# Antibody side-chain swaps against a DUF4286 family protein

The target is a DUF4286 family protein from Bacteroidales.

Target sequence: MSNFVTVMIIYNTTFHVSDEVERMFLDYIRLQYVPMATADGIMNNPILTRVMGSAHDGGMSYALQMQAESVKELQKWCLGTGKTLSARISTHFGNSVVGFTTMMDVIDIK

Starting antibody Fv: VH: EVQLVQSGAEVKKPGASVKVSCKASGYTFTSFIMYWVRQAPGQGLEWIGEIVPFNGRTNFNEKFKSRATLTVDTSTSTAYLELSSLRSEDTAVYYCARLPNLEYWGQGTLVTVSS VL: DIQMTQSPSSLSASVGDRVTITCKASQNILLFFAWFQQKPGKAPKGLIRSAKTLESGVPSRFSGSGSGTDFTLTISSLQPEDFATYYCQQSKEFPFTFGQGTKVEIK

In silico complex, binder last:
Amino acid sequence: MSNFVTVMIIYNTTFHVSDEVERMFLDYIRLQYVPMATADGIMNNPILTRVMGSAHDGGMSYALQMQAESVKELQKWCLGTGKTLSARISTHFGNSVVGFTTMMDVIDIK
Amino acid sequence: EVQLVQSGAEVKKPGASVKVSCKASGYTFTSFIMYWVRQAPGQGLEWIGEIVPFNGRTNFNEKFKSRATLTVDTSTSTAYLELSSLRSEDTAVYYCARLPNLEYWGQGTLVTVSS
Amino acid sequence: DIQMTQSPSSLSASVGDRVTITCKASQNILLFFAWFQQKPGKAPKGLIRSAKTLESGVPSRFSGSGSGTDFTLTISSLQPEDFATYYCQQSKEFPFTFGQGTKVEIK
Repeated sequence: MSNFVTVMIIYNTTFHVSDEVERMFLDYIRLQYVPMATADGIMNNPILTRVMGSAHDGGMSYALQMQAESVKELQKWCLGTGKTLSARISTHFGNSVVGFTTMMDVIDIK
Repeated sequence: EVQLVQSGAEVKKPGASVKVSCKASGYTFTSFIMYWVRQAPGQGLEWIGEIVPFNGRTNFNEKFKSRATLTVDTSTSTAYLELSSLRSEDTAVYYCARLPNLEYWGQGTLVTVSS
Repeated sequence: DIQMTQSPSSLSASVGDRVTITCKASQNILLFFAWFQQKPGKAPKGLIRSAKTLESGVPSRFSGSGSGTDFTLTISSLQPEDFATYYCQQSKEFPFTFGQGTKVEIK
């Protein structure tokens, strides 16, 4: 490996979204969640995807991924902005949107 | 074009109720939270509460919770604020506004409470 | 409730002046903070979201800074159309609250 070392963490939240609120959820993610989640520069490069083949129980799964370059800053984000945003999802959507978060270290495979 | 058009000015006596309407157009009404704010003459802005149109969930400033009711009619794309047990201190311009970013506001509805 | 305190309550300035308005939150609100402009007889208009991000169509002479508890709105070169009242707002916790306003007047 070169003398250049980069820490990269993928922060993934998978949302199961009831069909009734799908449009509202997508608008909320684009217009509220992502702008706030990335405002401090800790979380970057947001990608929203629909999970193919995830239709189940009148809903669909969506994955929002963001990237962080520091474990320490990510932990700070999780305790502040992330916690606030998670509470907002629950307040606005109730059980119509349920999320689960996974944090993943990027492993170099080159 | 996004528009929020509110009902006309109201004059009420203390103890009465008022119902202000806010008709939305130019966007998918159920996709965006509706915000309610008031401004007493010569005063600043005070948040009353918000409503999620697709399921009717509300969040209130506790100051208003016992007297304020927020509703929607999705068939007419209209939000309503009802304020009961009116007092002279409730004299204000009442605004609806669309989240996020509060880019779009209604024109305001003056409610005057006097004996 | 989170209190938002603006300074000054009013100021007089000339066209071309640099204007600075501050807003202090009674507790940490991260970047859940916005600035609004209101002209007489009009509804408020969003100016800056997330403390620092200009809303669409807002001139670049406006800028926002700060995070946590201390926030600043700066107008680098005041124009005739900028004479208005400016409000800050927190949106971290219910109830959402506004500062008392800062009136910017012609000197």

All structures and effects on binding described here are computed, and however plausible, none has been measured. Numbering is sequential along each chain, with H: and L: marking the antibody's heavy and light chains and target residues left unprefixed.

## L:L30->N + L:S50->A

Q: L:L30 in CDR-L1 rests against G80, while L:S50 in CDR-L2 only grazes P35, M36 and A39. What happens when they become asparagine and alanine?

A: The mutant outperforms the starting design in silico and becomes the current lead. L:N30 keeps the contact with G80, and L:A50 settles against M36. A methyl group may suit methionine better than a hydroxyl does, but this mutant alone cannot assign the gain to either swap.

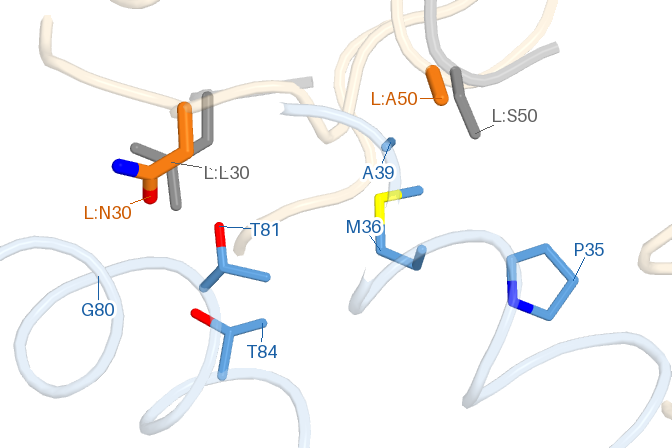
L:L30->N + L:S50->A near P35, M36, A39 and G80, with old side chains in gray, new ones in orange and target residues in blue. Here and below, any dashes link polar atoms that lie close in one sampled model; only those that persist from model to model count as bonds in the text.

## L:F94->D

Q: The ring of L:F94 in CDR-L3 lies against T91. How does a small, negatively charged aspartate fare in its place?

A: Predicted binding is sharply reduced, and the current lead stands. L:D94 makes no lasting contact with the target, and H:F54 loses touch with H92. Aspartate is probably too short and too polar to replace the surface that the ring offers.

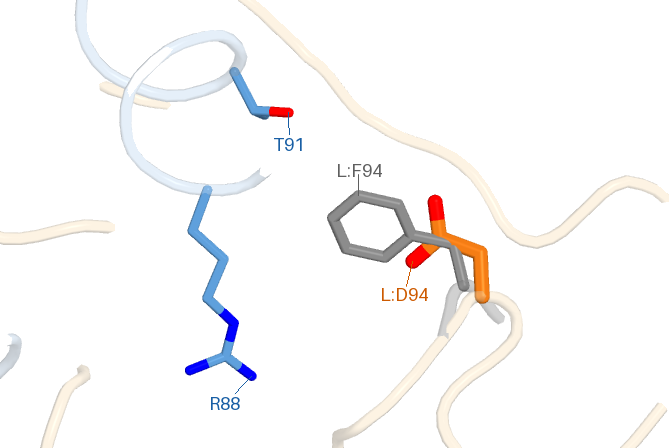
L:F94->D, shown with target residues R88 and T91.

## L:F94->Y

Q: Suppose L:F94, still against T91, becomes tyrosine. What does the added hydroxyl do?

A: The swap is predicted to stabilize the complex and joins the current lead. L:Y94 lies against both R88 and T91 and forms a hydrogen bond to H92. Elsewhere, H:E50 gains a hydrogen bond to H92 and L:K92 meets T84, although H:F54 loses its H92 contact. The likely advantage is that tyrosine retains the aromatic face while giving the histidine a polar partner.

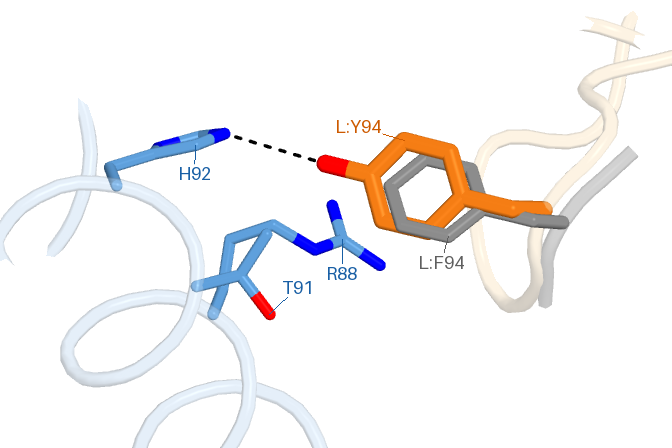
L:F94->Y, shown with target residues R88, T91 and H92.

## H:R57->Q

Q: H:R57 in CDR-H2 donates a hydrogen bond to the backbone of T91. What follows from a swap to the shorter, neutral glutamine?

A: This mutant underperforms the current lead by a wide margin in silico and is dropped. H:Q57 merely brushes T91. The hydrogen bonds from H:E50 to H92 and from H:N55 to the H92 backbone disappear, as does the contact between L:Y94 and R88. Arginine's reach appears to support a wider polar network around this end of the target helix.

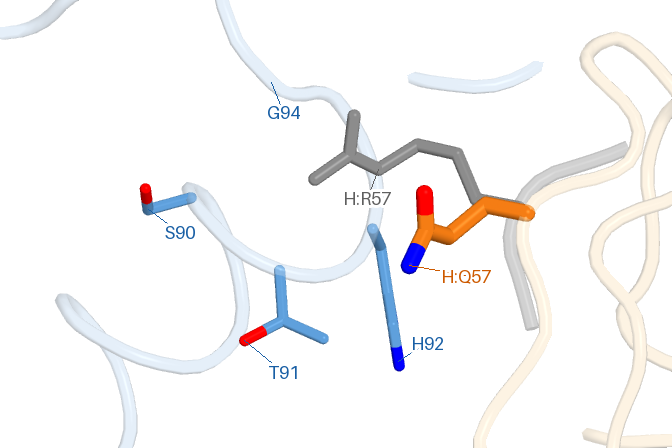
H:R57->Q beside target residues S90, T91, H92 and G94.

## L:A50->N

Q: L:A50 sits against M36. Does a larger, polar asparagine make a difference here?

A: Predicted binding is essentially unchanged, so the current lead keeps alanine. L:N50 also rests against M36. The site seems to have room for an amide without offering it a new partner.

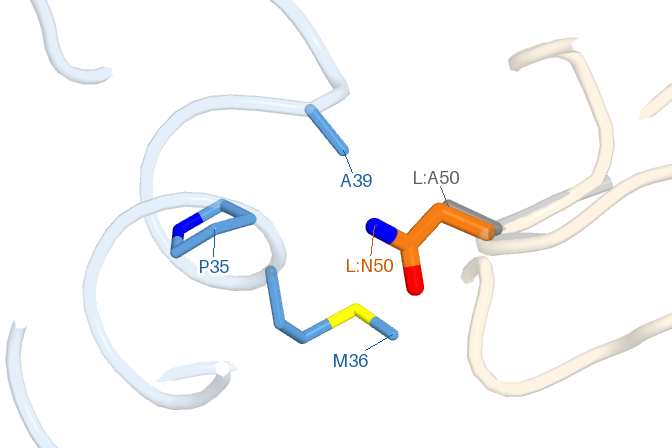
L:A50->N beside target residues P35, M36 and A39.

## H:I33->Y + L:K92->N

Q: H:I33 in CDR-H1 touches H92. L:K92 in CDR-L3 touches T84 and hydrogen-bonds to R88 through its own backbone. How does the design respond to tyrosine and asparagine at these respective sites?

A: The pair is predicted to destabilize the complex greatly, and neither swap is kept. H:Y33 contacts H92 and Q32, with a hydrogen bond to the latter. L:N92 hydrogen-bonds to T84 and preserves the backbone bond to R88. These contacts do not explain the loss. Crowding by the tyrosine or removal of the lysine's charge could contribute, but the effects cannot be separated here.

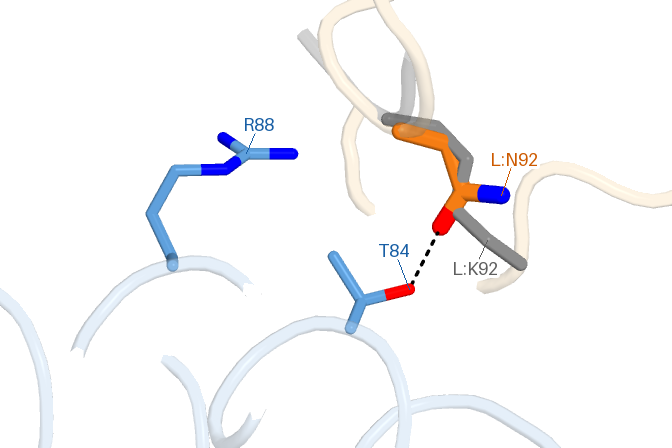
The L:K92->N swap with target residues T84 and R88.

## L:S91->V

Q: L:S91 in CDR-L3 also uses its backbone to hydrogen-bond to R88. What is the effect of changing its side chain to that of valine?

A: Predicted binding is reduced, and serine stays. The backbone bond survives, but H:E50 loses its hydrogen bond to H92, L:K92 parts from T84, and L:Y94 parts from R88. Valine branches right next to the backbone, which may nudge the loop and its neighbors out of position.

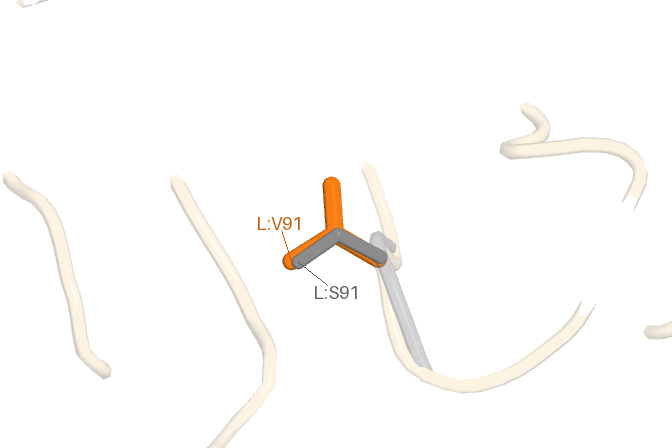
L:S91->V, with no target residue near enough to be drawn.

## H:T30->W

Q: H:T30 in CDR-H1 makes only glancing contact with M24. What comes of placing a tryptophan there?

A: The mutant underperforms heavily in silico and is set aside. H:W30 does lie against M24, so the contacts alone leave the result unexplained. One possibility is that fitting such a bulky ring costs more than the added contact returns.

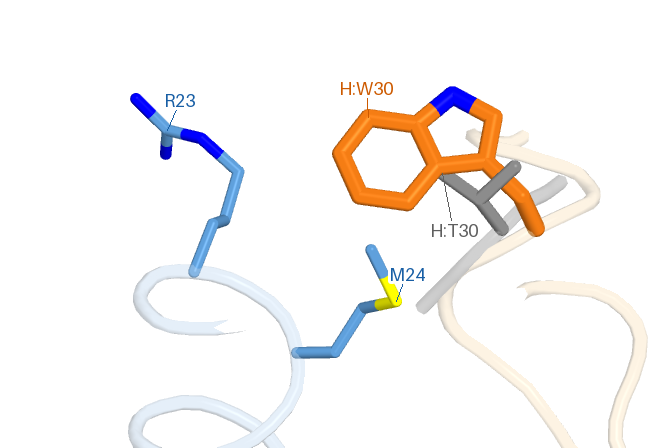
H:T30->W near target residues R23 and M24.

## H:S31->G + L:A50->S

Q: H:S31 in CDR-H1 hydrogen-bonds to D27, and L:A50 contacts M36. What if the first becomes glycine while the second returns to serine?

A: Together the swaps are predicted to destabilize the complex strongly, leaving the current lead as it is. H:G31 has no persistent target contact, L:S50 only skims M36 and A39, and L:Y94 loses its contact with R88. Both edited sites give up an interaction, so either or both could be responsible.

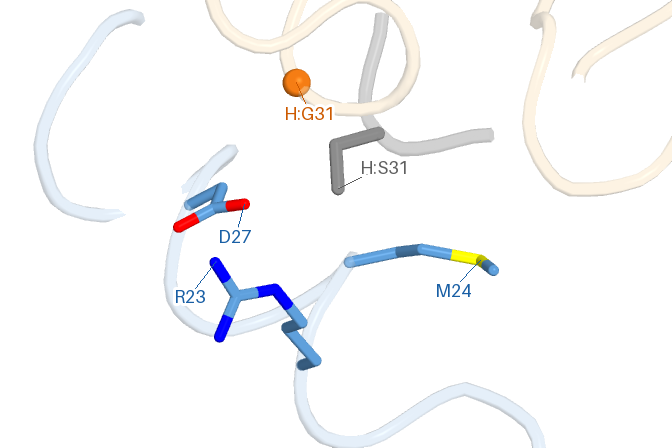
The H:S31->G swap near target residues R23, M24 and D27.

## L:Y94->I

Q: L:Y94 lies against R88 and T91 and hydrogen-bonds to H92. How does the branched, nonpolar isoleucine compare?

A: Predicted binding is greatly reduced, so tyrosine is retained. L:I94 finds no stable hold on the target. L:K92 loses both its T84 contact and its backbone bond to R88, and the bond from H:E50 to H92 also goes. Hydrophobicity alone seems insufficient at a position that probably needs the reach and flat shape of a ring.

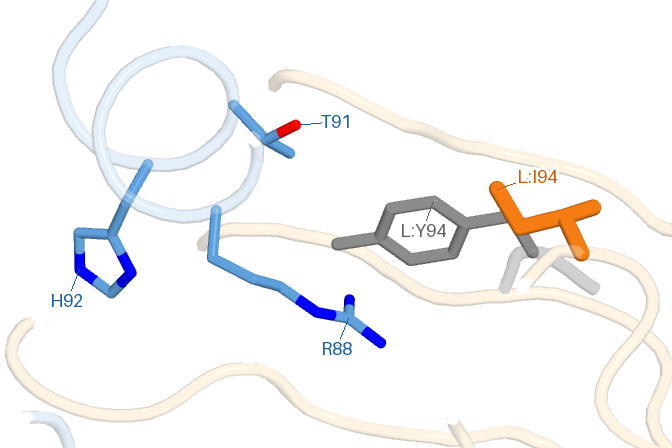
L:Y94->I with target residues R88, T91 and H92.

## L:K92->I

Q: L:K92 leans on T84 while its backbone bonds to R88. What happens with isoleucine at this position?

A: The mutant underperforms in silico and is not carried forward. L:I92 keeps both interactions, but L:Y94 no longer rests against R88. Lysine's flexibility or charge may help the loop sit well in a way that its direct contacts do not reveal.

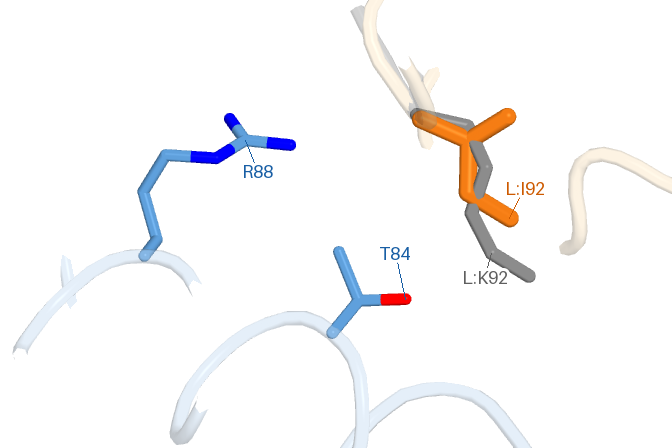
L:K92->I with target residues T84 and R88.

## H:S31->G

Q: H:S31, the hydrogen-bond partner of D27, becomes glycine again, this time with L:A50 left in place. What does the single swap do?

A: It is predicted to destabilize the complex, and serine remains. H:G31 only grazes M24 and D27. Losing the hydroxyl that pairs with the carboxylate is the likely cause, perhaps along with a looser backbone. The penalty is smaller than that of H:S31->G + L:A50->S on the same lead, which suggests that alanine at L:50 has value of its own over serine.

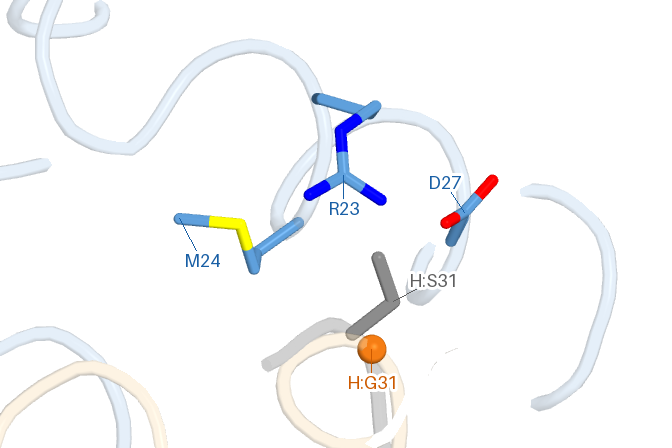
H:S31->G beside target residues R23, M24 and D27.

## L:Y94->E

Q: L:Y94 contacts T91, H92 and the positively charged R88. What is the result of putting a negatively charged glutamate among them?

A: In silico, the mutant underperforms severely, and the current lead keeps tyrosine. L:E94 forms no lasting target contact, so the nearby arginine yields no steady salt bridge. Aspartate, isoleucine and glutamate all fare poorly here despite their different chemistry, pointing to the missing aromatic ring as the common cause.

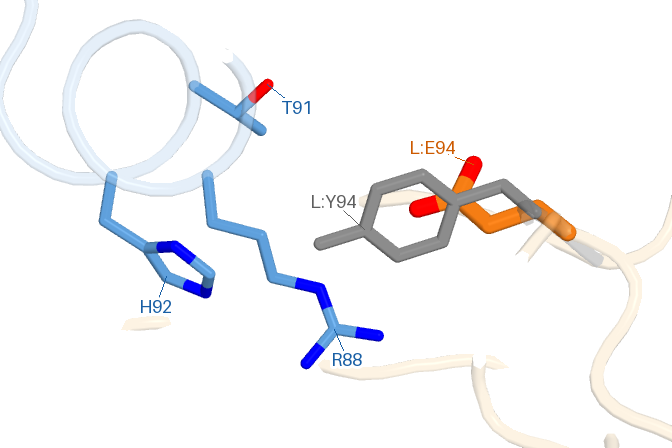
L:Y94->E with target residues R88, T91 and H92.

## H:F54->V

Q: H:F54 in CDR-H2 covers a hydrophobic patch made of V21, M24 and F93. How does the smaller valine fare on it?

A: Predicted binding is improved, and this mutant becomes the current lead. H:V54 stays against V21 and M24 but no longer reaches F93. The contacts offer no direct reason for the gain, though a compact nonpolar side chain may fit the patch with less strain.

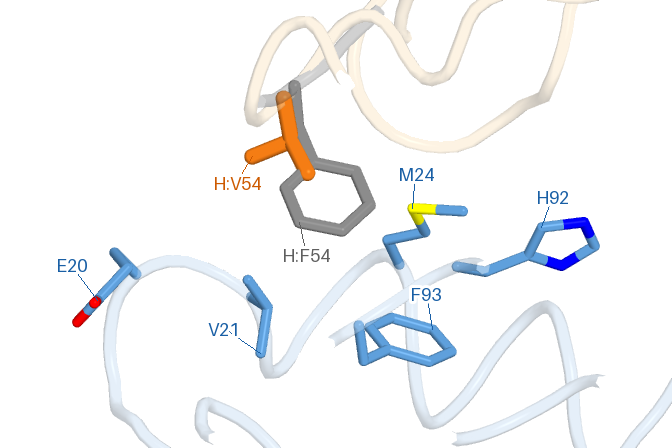
H:F54->V among target residues E20, V21, M24, H92 and F93.

## L:S91->Y

Q: L:S91 still meets the target through its backbone bond to R88. What does a large aromatic tyrosine change?

A: The swap leaves predicted binding about the same and is not adopted. L:Y91 keeps the backbone bond and reaches M36, while H:P100 in CDR-H3 loses contact with target L31 and L:K92 with T84. The gain and losses may cancel. Since tyrosine is tolerated, the earlier penalty for valine more likely reflects shape than size.

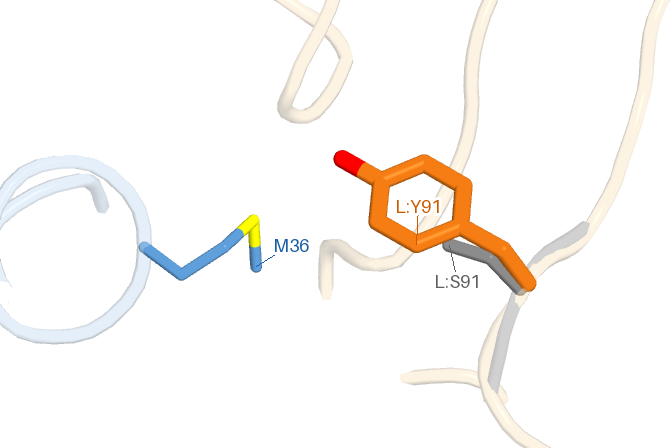
L:S91->Y next to target residue M36.

## H:N55->F

Q: H:N55 in CDR-H2 hydrogen-bonds to the backbone of H92, close to the hydrophobic patch. What happens when it becomes phenylalanine?

A: The swap is predicted to destabilize the complex by a large amount, so asparagine stays. H:F55 contacts V21 and F93, but H:V54 loses V21, and H:R57 shifts its hydrogen bond from the backbone of T91 to that of H92. The ring appears to compete with its neighbor for the patch while disturbing the polar contacts at the helix end.

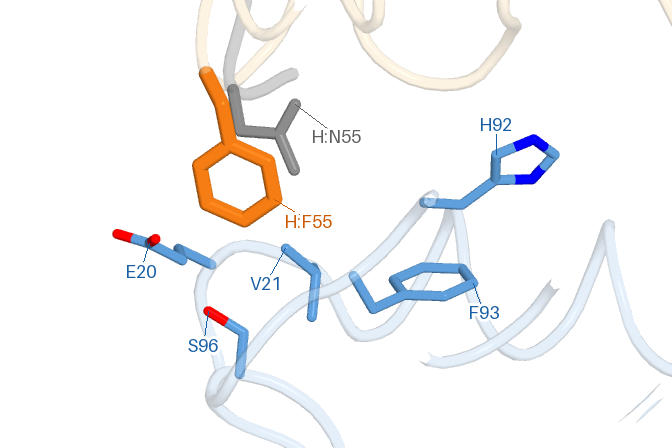
H:N55->F among target residues E20, V21, H92, F93 and S96.

## L:K92->F

Q: L:K92 has its side chain against T84 and its backbone bonded to R88. How does phenylalanine perform here?

A: Predicted binding is reduced, and lysine is kept. L:F92 preserves both interactions, but L:N30 loses contact with G80. As with isoleucine, a nonpolar replacement costs a neighbor its contact, which suggests that the flexible, charged lysine suits this site better.

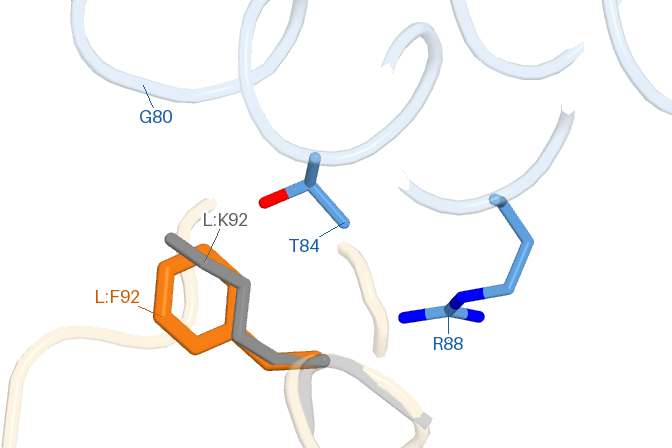
L:K92->F near target residues G80, T84 and R88.

## The final design

The best design overall carries H:F54->V + L:L30->N + L:S50->A + L:F94->Y. It far outperforms the starting antibody in silico, and its interface is predicted with confidence.

Final sequence: VH: EVQLVQSGAEVKKPGASVKVSCKASGYTFTSFIMYWVRQAPGQGLEWIGEIVPVNGRTNFNEKFKSRATLTVDTSTSTAYLELSSLRSEDTAVYYCARLPNLEYWGQGTLVTVSS VL: DIQMTQSPSSLSASVGDRVTITCKASQNINLFFAWFQQKPGKAPKGLIRAAKTLESGVPSRFSGSGSGTDFTLTISSLQPEDFATYYCQQSKEYPFTFGQGTKVEIK

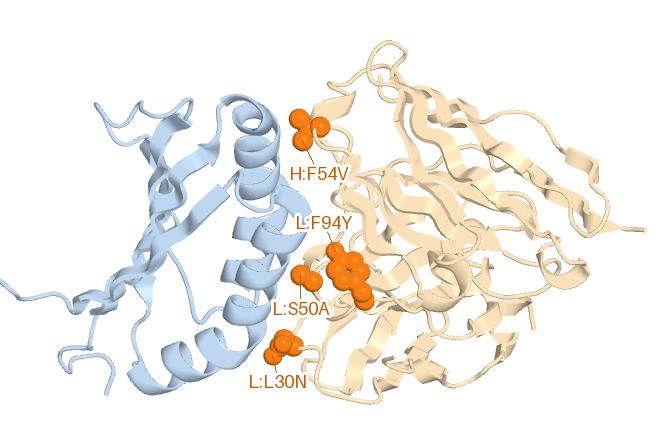
The whole final complex, with the target in pale blue, the antibody in pale orange and the side chains that differ from the start as orange spheres.

## What this target wants from a binder

Around R88, T91 and H92, the predictions favor aromatic contact combined with hydrogen bonds. Tyrosine is the best residue tried at L:94, followed by phenylalanine. H:R57 and H:N55 are favored as partners for the target backbone, while H:E50 bonds to H92. R88 is held by L:F96 and the backbones of L:S91 and L:K92, with lysine preferred over the nonpolar residues tried at L:92.

Along the helix bearing V21, M24 and D27, the predictions favor a compact valine at H:54 and a serine hydroxyl at H:31. Opposite M36, alanine and asparagine serve about equally at L:50. H:T28, H:F32, H:P100, L:L31 and L:F32 also line the modelled interface, but no mutant tests them, and L:N30 is never tested alone.

The predictions argue against acidic or aliphatic residues at L:94, valine at L:91, and large rings at H:30 or H:55. More generally, they favor preserving the existing hydrogen bonds over adding bulk, since a new contact at one position often comes with losses elsewhere.